# Mutating a minibinder against a Corynebacterium acyl-CoA thioester hydrolase

The target was a YbgC/YbaW family acyl-CoA thioester hydrolase from Corynebacterium.

Target sequence: MGERGNQHDVTEGAVVHVCRIPVRWSDFDRFGHLTNSAYVEVAQEARLDWAHQEFVQKGMDVPSVFVRHITADYRLPILPTATEVQVETEVVQVKTTSFTTRQTIKNEKGEAACVVECVQIAMDLKTASPRAIEAHEMKVLARGKSEESQG

Starting binder: MRRYRLRLRFSFRFENGEEGQEFEGELELSFNEPVTPEELERVLKALFKEFPPEFWPYFYEQMREVLRRFS

A model of the two together, with the target as the first chain:
């Protein structure tokens, strides 16, 4: 167990998923900053952790998606004293056939060091076409949200 | 406060019989500091993993064009 002192939110009625992703010495450049590629990999791991918790652990398939748009906004460095980074994942927009996740990677002061947003289109693999988000998926994606489905 | 932006657009044609279906995607990166071509290549390669492997040859071609401009 590499999780001593590492706590996920134990009571969360909120829409924000929090996880901590280990980082290694090779994730830092020679100037002592987390590399830009490491931020991307951390965000990807956090999104997978969120999907596992919100779909798989609840007995549901993760929706098949086509990634339409990725934005990565690099704001602040993360210093080599970090052995893990905290990442907050939230669904920031849900539409009829698409949803947008945001990963906010925090530095040691809790500041947003990098923000990654990913627009994902729900797919029907049999027809290779966009499909409407199903009701059981919507319960996860729209949890605590009501305002953005009218696009 | 100087921002460095990179936008990469691509499309993929998914074949299902006699007609294909086209999907479009976009990557947008914003930095506060210039990024070396080597680090940009690593960032782009990490982002390509978000897409099915069928897309990777097309991304490689676009990546080479982007890196050529930075070298």
């Amino acid at each position: 167990m590499g999780e001593r002192g590492n706590q996920h939110d134990v009571t969360e009625g909120a829409v924000v998923h929090v996880c901590r992703i280990p980082v290694r010495w090779s994730d830092f450049d020679r100037f002592g900053h987390l590399t830009n590629s490491a931020y991307v990999e951390v965000a990807q791991e956090a999104r997978l952790d969120w999907a596992h918790q919100e779909f798989v652990q609840k007995g549901m398939d993760v929706p098949s998606v086509f990634v339409r748009h990725i934005t990565a906004d690099y704001r602040l460095p993360i210093l080599p004293t970090a052995t893990e980074v905290q990442v907050e994942t939230e669904v920031v927009q849900v539409k009829t056939t698409s949803f947008t996740t945001r990963q906010t990677i925090k530095n040691e002061k809790g500041e947003a060091a990098c923000v990654v947003e990913c627009v994902q289109i729900a797919m029907d693999l049999k027809t290779a076409s966009p499909r409407a988000i199903e009701a059981h998926e919507m319960k996860v994606l729209a949890r605590g949200k009501s305002e953005e489905s009218q696009g | 406060m100087r921002r460095y932006r990179l936008r990469l657009r691509f499309s993929f044609r998914f074949e299902n019989g006699e007609e294909g279906q086209e999907f479009e995607g976009e990557l947008e990166l914003s930095f506060n500091e210039p990024v070396t071509p080597e680090e940009l290549e690593r960032v782009l390669k990490a982002l390509f993993k978000e897409f099915p492997p069928e897309f990777w040859p097309y991304f490689y071609e676009q990546m080479r064009e982007v890196l050529r401009r930075f070298s």

All structures and effects on binding described here were predicted computationally, not measured.

1. The first mutant was N16A+L27A. The binder's N16 only grazed target T127, while L27, on its second strand, lay against target I70. With these mutations, the binder was predicted to grip the target worse. A16 brushed the target's L125, K126 and A128, and A27 hardly reached I70. Lost hydrophobic contact seemed the likelier cause, although the mutations were not separated. The starting design remained the baseline.

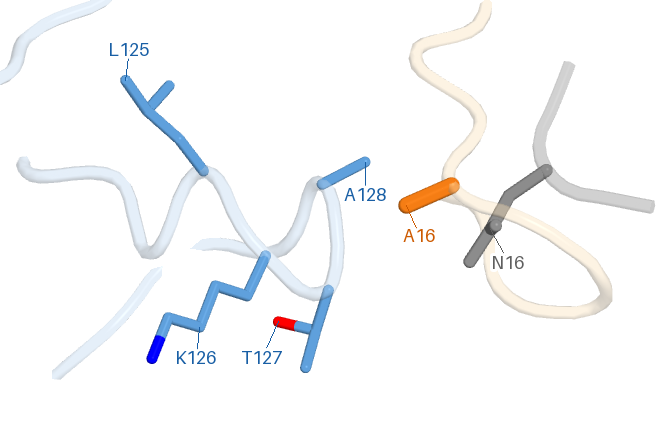
N16A near target L125, K126, T127 and A128, with the old side chain gray, the new one orange and target residues blue. Throughout, dashed lines are the polar contacts of just the one model drawn; only those that persist from model to model count as bonds in the text.

2. S30R changed a second-strand residue that paired backbones with target A72 and Y74 and touched D73. Relative to the baseline, predicted affinity stayed level. R30 kept those contacts and added a salt bridge to D73, perhaps worth little because binder R3 already engaged that carboxylate. It was not kept.

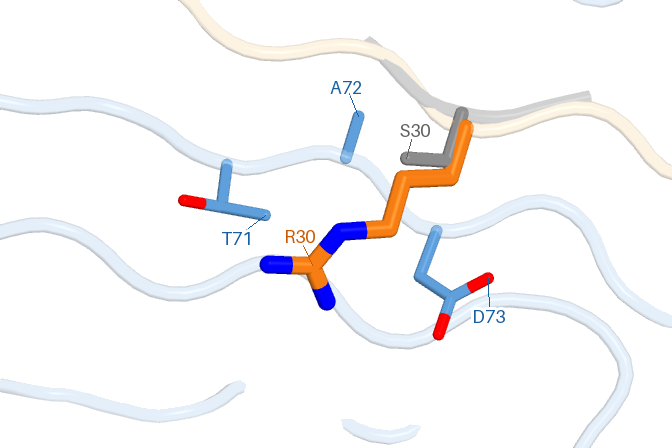
S30R beside target T71, A72 and D73.

3. In E24M+F31L, both on the second strand, E24 had skimmed target F66 and R68, and F31 had rested on target N36 and Y74. The baseline was predicted to remain the better binder. M24 was just as peripheral, while L31 kept Y74 but lost N36. The smaller leucine probably filled that space less well than the ring, though its effect was not isolated.

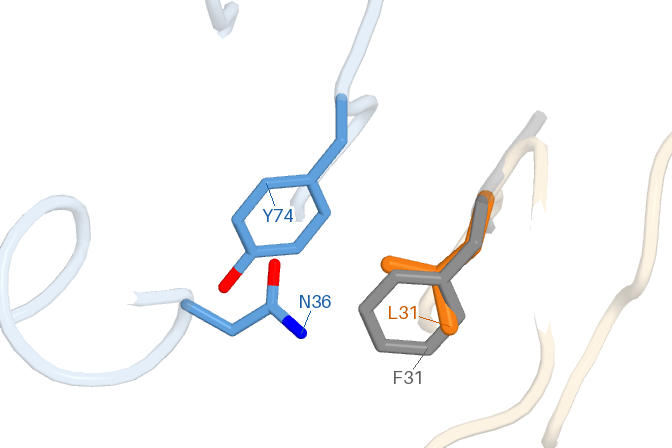
F31L with target N36 and Y74.

4. G25W+L29Y put large aromatics at two second-strand positions that had only brushed target R68 and A72, respectively. The computed outcome for binding was a steep decline. W25 now lay on R68 and Y29 on target A72 and Y74, but binder R3 lost its hydrogen bond to the Y74 backbone. The added bulk may have strained the strand's fit, and the pair was dropped.

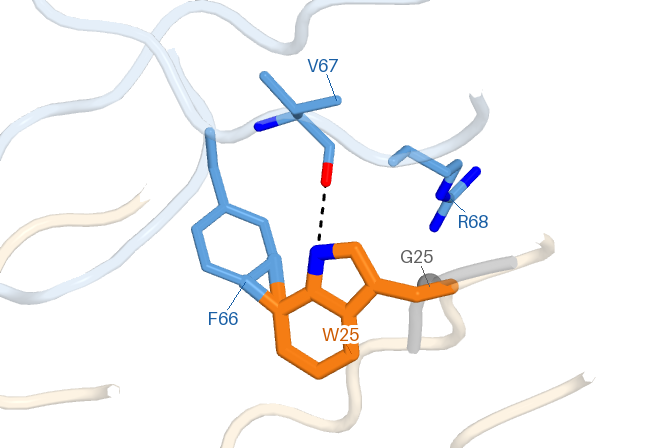
G25W alongside target F66, V67 and R68.

5. Next came F23I+E50K. F23, on the second strand, covered target F66 and M123. E50, on the first helix, hydrogen-bonded to target Q44, touched V67 and formed a salt bridge with R47. For this mutant, predicted binding deteriorated sharply. I23 retained only F66, and K50 merely leaned on Q44. Placing a positive charge near the target's arginine was a plausible cause, although both positions lost contacts.

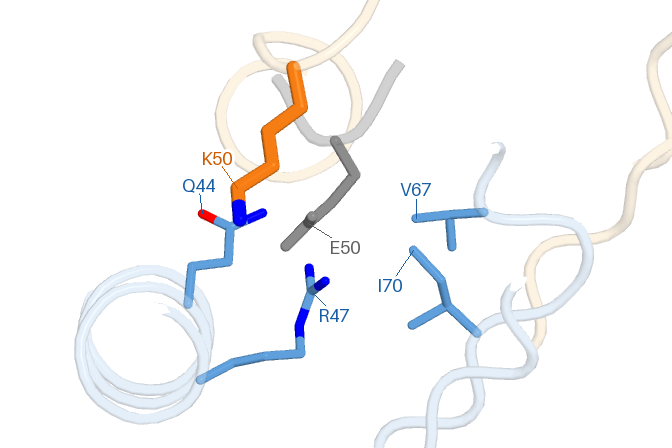
E50K among target Q44, R47, V67 and I70.

6. F23H changed the ring over target F66 and M123 on its own. With histidine there, the modelled grip was about the same, and the baseline stood. H23 held F66 and gave up M123, as isoleucine had. The M123 contact therefore looked dispensable, which pointed further toward E50K in the previous mutant.

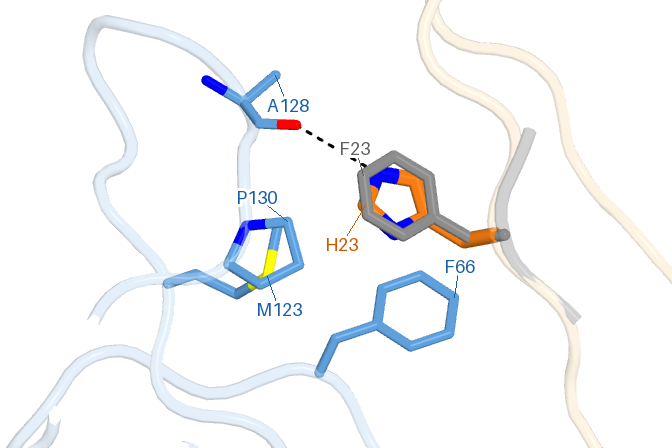
F23H with target F66, M123, A128 and P130.

7. In E26R+L47N, E26 had paired backbones with target R68 and I70 and touched H69, while L47, on the first helix, contacted target V40 and I70. Predicted affinity held at baseline, and neither mutation was kept. R26 preserved the pairing, which does not directly involve the side chain, and N47 retained only V40. Binder F23 traded target F66 for P130, binder P52 picked up F66, and R3 lost its backbone hydrogen bond, so gains may have offset losses.

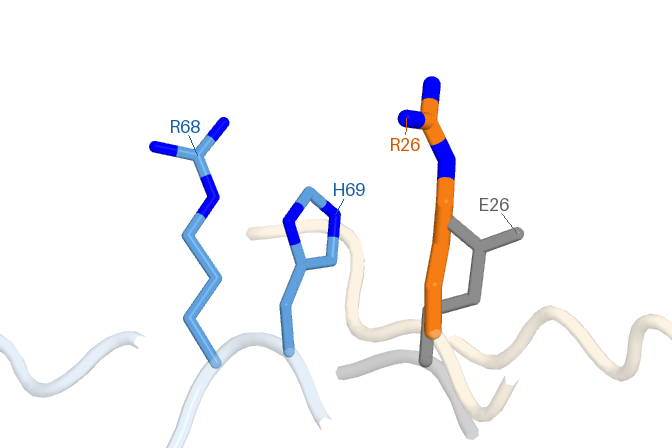
E26R next to target R68 and H69.

8. E39A+E50S removed both interfacial glutamates of the first helix. E39 had hydrogen-bonded to the backbone of target N36 and S37, and E50 had engaged target Q44, R47 and V67. The baseline was predicted to outperform this mutant. A39 scarcely met S37, and S50 made only a hydrogen bond to R47. The binder shifted, and its R3 let go of target D73 and Y74. New contacts, including a salt bridge from binder R42 to target D27, apparently could not replace the two acids.

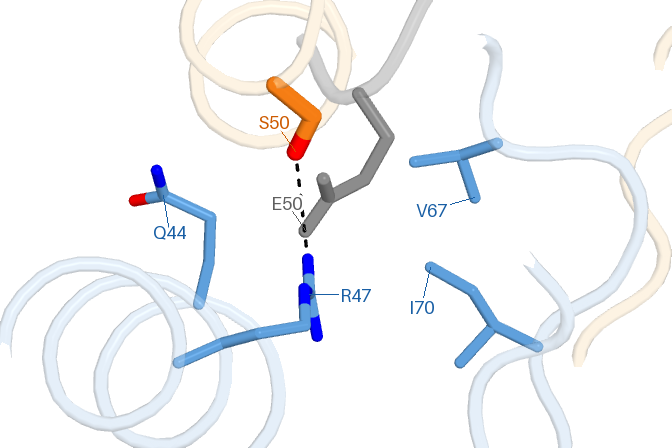
E50S with target Q44, R47, V67 and I70.

9. Q21R lengthened a second-strand side chain that hydrogen-bonded to target S129. The computed result was no real change in binding. R21 kept that bond, settled against S129 and added a hydrogen bond to the target's A128 backbone. Such bonds at an interface edge may do little more than replace those to water, and the baseline stayed.

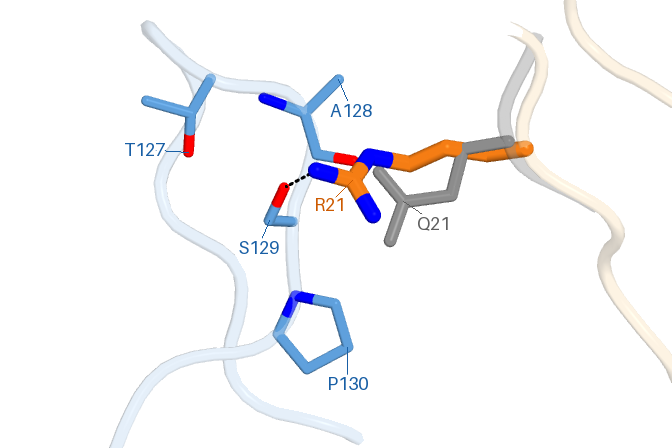
Q21R by target T127, A128, S129 and P130.

10. V43T introduced a hydroxyl where the first helix sat on target N36 and S37. Predicted binding persisted essentially unchanged. T43 lost N36 but hydrogen-bonded to the S37 backbone, and binder P52 reached target F66. Threonine is close to valine in shape, and this looked like an even trade. It was not adopted.

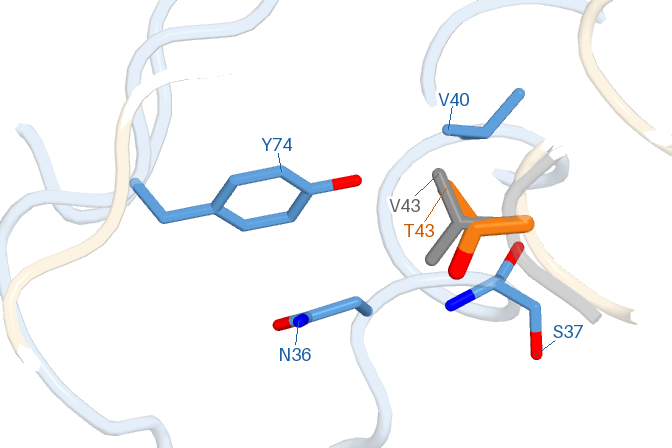
V43T with target N36, S37, V40 and Y74.

11. F14W+V35S altered F14, a first-strand residue without stable target contact, and V35, a loop residue that grazed target N36. The mutant was predicted to grip about as well as the baseline. W14 still made no lasting contact and S35 still only grazed N36, presumably leaving little to gain or lose. Neither was kept.

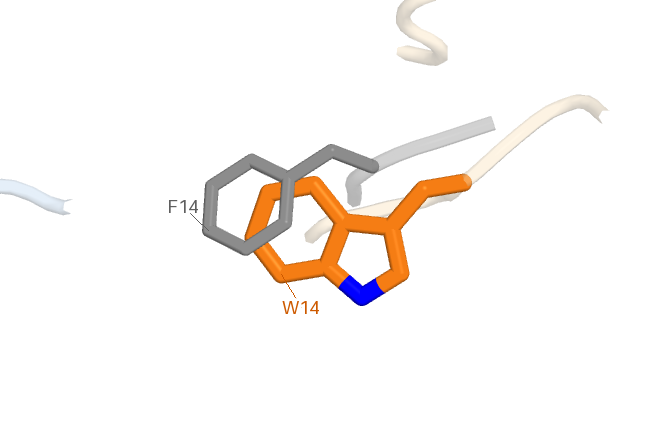
F14W with the old binder laid onto the new pose and no target residue close enough to draw.

12. E24P put proline into the second strand, where glutamate had lightly touched target F66 and R68. Computed affinity remained at baseline, and the mutation was set aside. P24 made the same faint contacts. Proline often disrupts strands, but this position lay outside the stretch paired with the target, which may explain the tolerance.

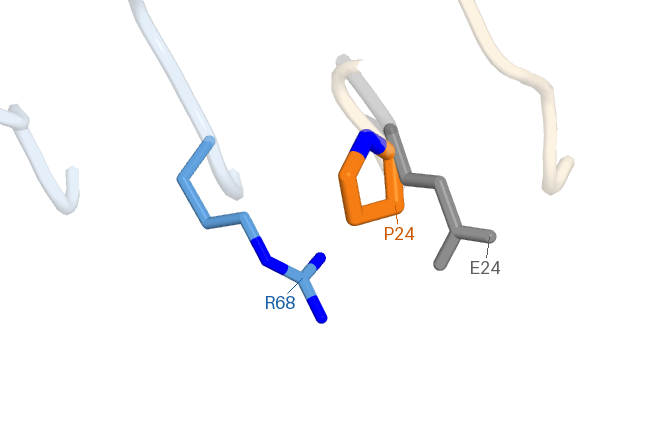
E24P near target R68.

13. E24R reversed the charge at that same position beside target F66 and R68. This mutant was predicted to match the baseline, which was retained. R24 barely reached either residue, probably staying too far from R68 for repulsion to matter. Such tolerance also made F31L the likelier source of the loss in mutant 3.

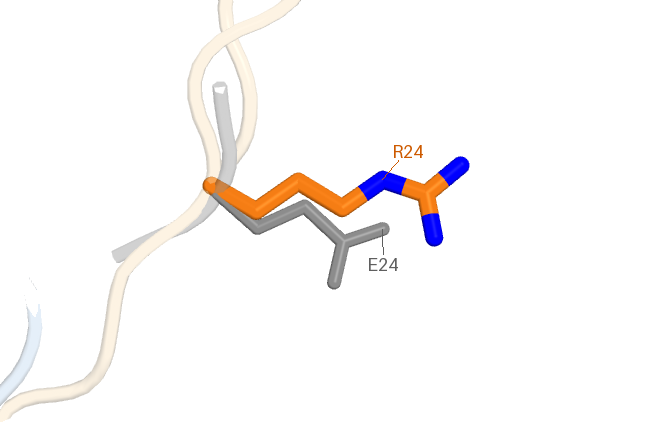
E24R, with no target residue close enough to draw.

14. E39D+F55R shortened the acid bonded to the backbone of target N36 and S37, and replaced a second-helix phenylalanine with no consistent target contact. The predicted outcome was a decline in binding. D39 engaged only S37, and R55 brushed target L125. The binder moved, with its E28 replacing E26 in backbone pairing to target R68. Aspartate may have been too short to hold N36, but F55R could also have disturbed the binder's own packing.

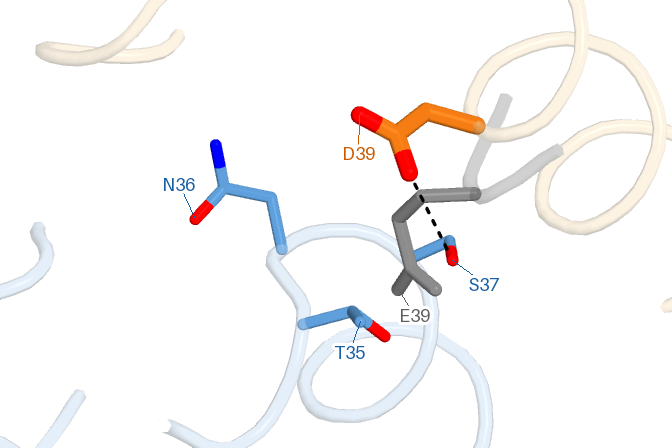
E39D with target T35, N36 and S37, the old binder laid onto the new pose.

15. In N32P+E50D, the loop residue N32 had hydrogen-bonded to the backbone of target R75, and E50 had contacted target Q44, R47 and V67. Predicted binding improved, and this mutant became the baseline. P32 exchanged the hydrogen bond for contact with the ring of target Y74. D50 preserved the glutamate's interactions and added target I70, while binder P52 met target F66. A stiffer loop or a closer-fitting acid could each have helped, but neither was tested alone.

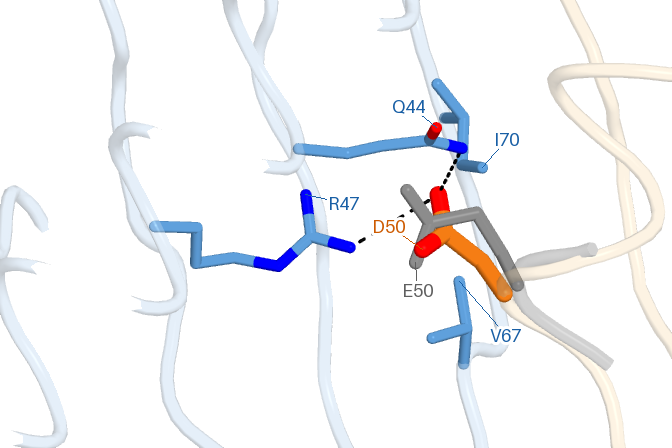
E50D with target Q44, R47, V67 and I70.

16. F51W enlarged a loop aromatic that, in the new baseline, lay on target V67 and I70. With tryptophan, the binder was predicted to grip better, and the mutation was carried forward. W51 also covered target F66 and hydrogen-bonded to the V67 backbone. Binder F12 gained F66 as P52 left it, and D50 released V67. The indole probably suited this strand by combining a broad hydrophobic face with an NH donor that phenylalanine lacks.

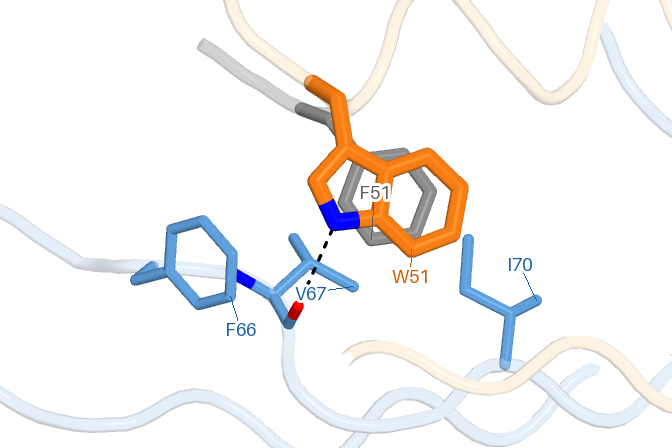
F51W against target F66, V67 and I70.

17. E39V replaced the glutamate that now hydrogen-bonded to both the side chain and backbone of target N36. Against the updated baseline, predicted affinity fell steeply. V39 merely touched target S37. Other helix contacts rearranged, with binder V43 losing N36, A46 its hydrogen bond to target Q44, and L47 its contact with target V40. As with alanine and aspartate, the hold on N36 was gone, suggesting that glutamate's reach and polarity together seated this helix.

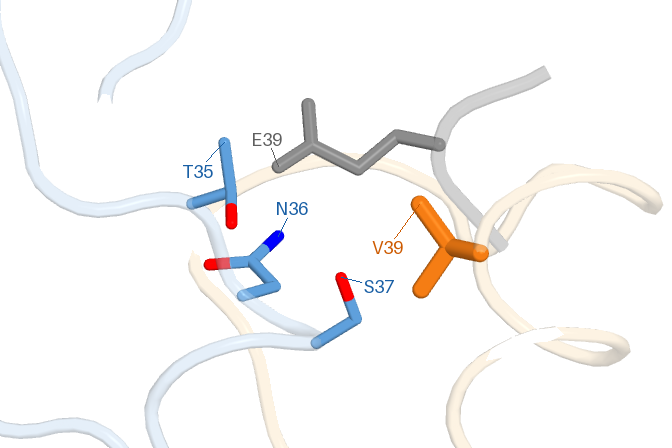
E39V by target T35, N36 and S37.

18. A46V enlarged a first-helix residue that sat on target V40 and hydrogen-bonded through its backbone to target Q44. The mutant was expected to bind on a par with the baseline and was not kept. V46 preserved both contacts and added target E41, but binder D50 lost its hydrogen bond to Q44, possibly cancelling the gain.

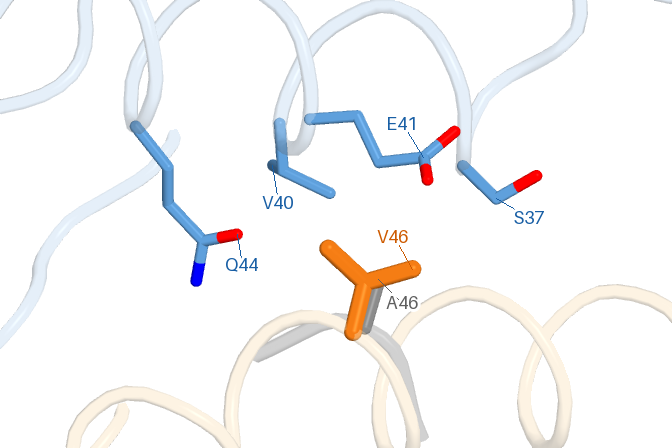
A46V with target S37, V40, E41 and Q44.

19. S30R+W51F combined two familiar positions: S30 paired with target A72 and Y74, and W51 spanned target F66, V67 and I70. The computed outcome was weaker binding. R30 again formed a salt bridge with target D73, while F51 lost I70 and the hydrogen bond to V67. Since S30R alone had been neutral on the earlier baseline and F51W beneficial, losing the indole was the probable cause.

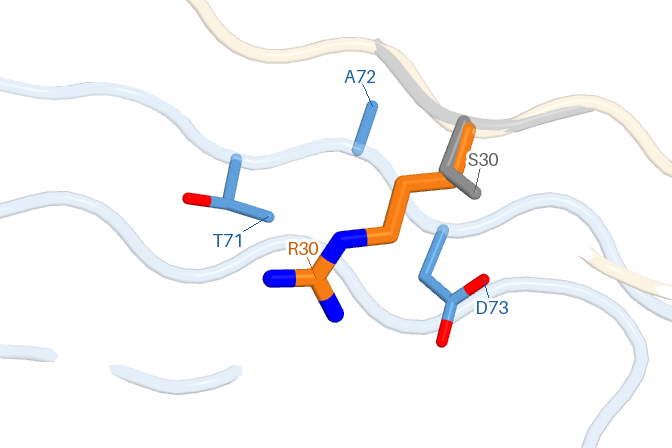
S30R near target T71, A72 and D73.

The best design was mutant 16, carrying N32P+E50D+F51W. It was predicted to bind far better than the start, with a confidently modelled interface.

Final binder: MRRYRLRLRFSFRFENGEEGQEFEGELELSFPEPVTPEELERVLKALFKDWPPEFWPYFYEQMREVLRRFS

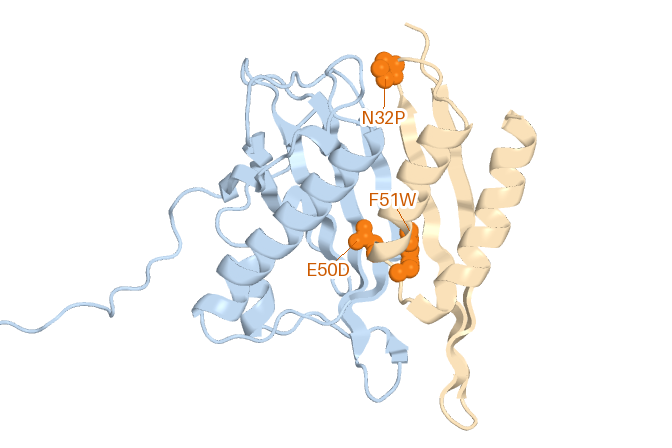
The final complex, with the target pale blue, the binder pale orange and side chains that differ from the start as orange spheres.

Overall, the predictions favored a binder strand, through residues 26, 28 and 30, paired with the target's backbone from R68 to Y74. Beside it they favored leucine at binder position 27 against target I70, and phenylalanine at 31 with proline at 32 against target Y74, although these were tested only in double mutants. The clearest preferences were glutamate at binder position 39 for target N36 and tryptophan at 51 for target F66, V67 and I70. Position 50 appeared to need an acid facing target Q44 and R47, with aspartate in the best design.

The predictions argued against shortening or removing the acid at 39, placing lysine or serine at 50, and crowding 25 and 29 with aromatics together. Extra polar contacts from 21 or 30 brought no predicted benefit, and the single substitutions tried at 23, 24, 43 and 46 were tolerated without gain.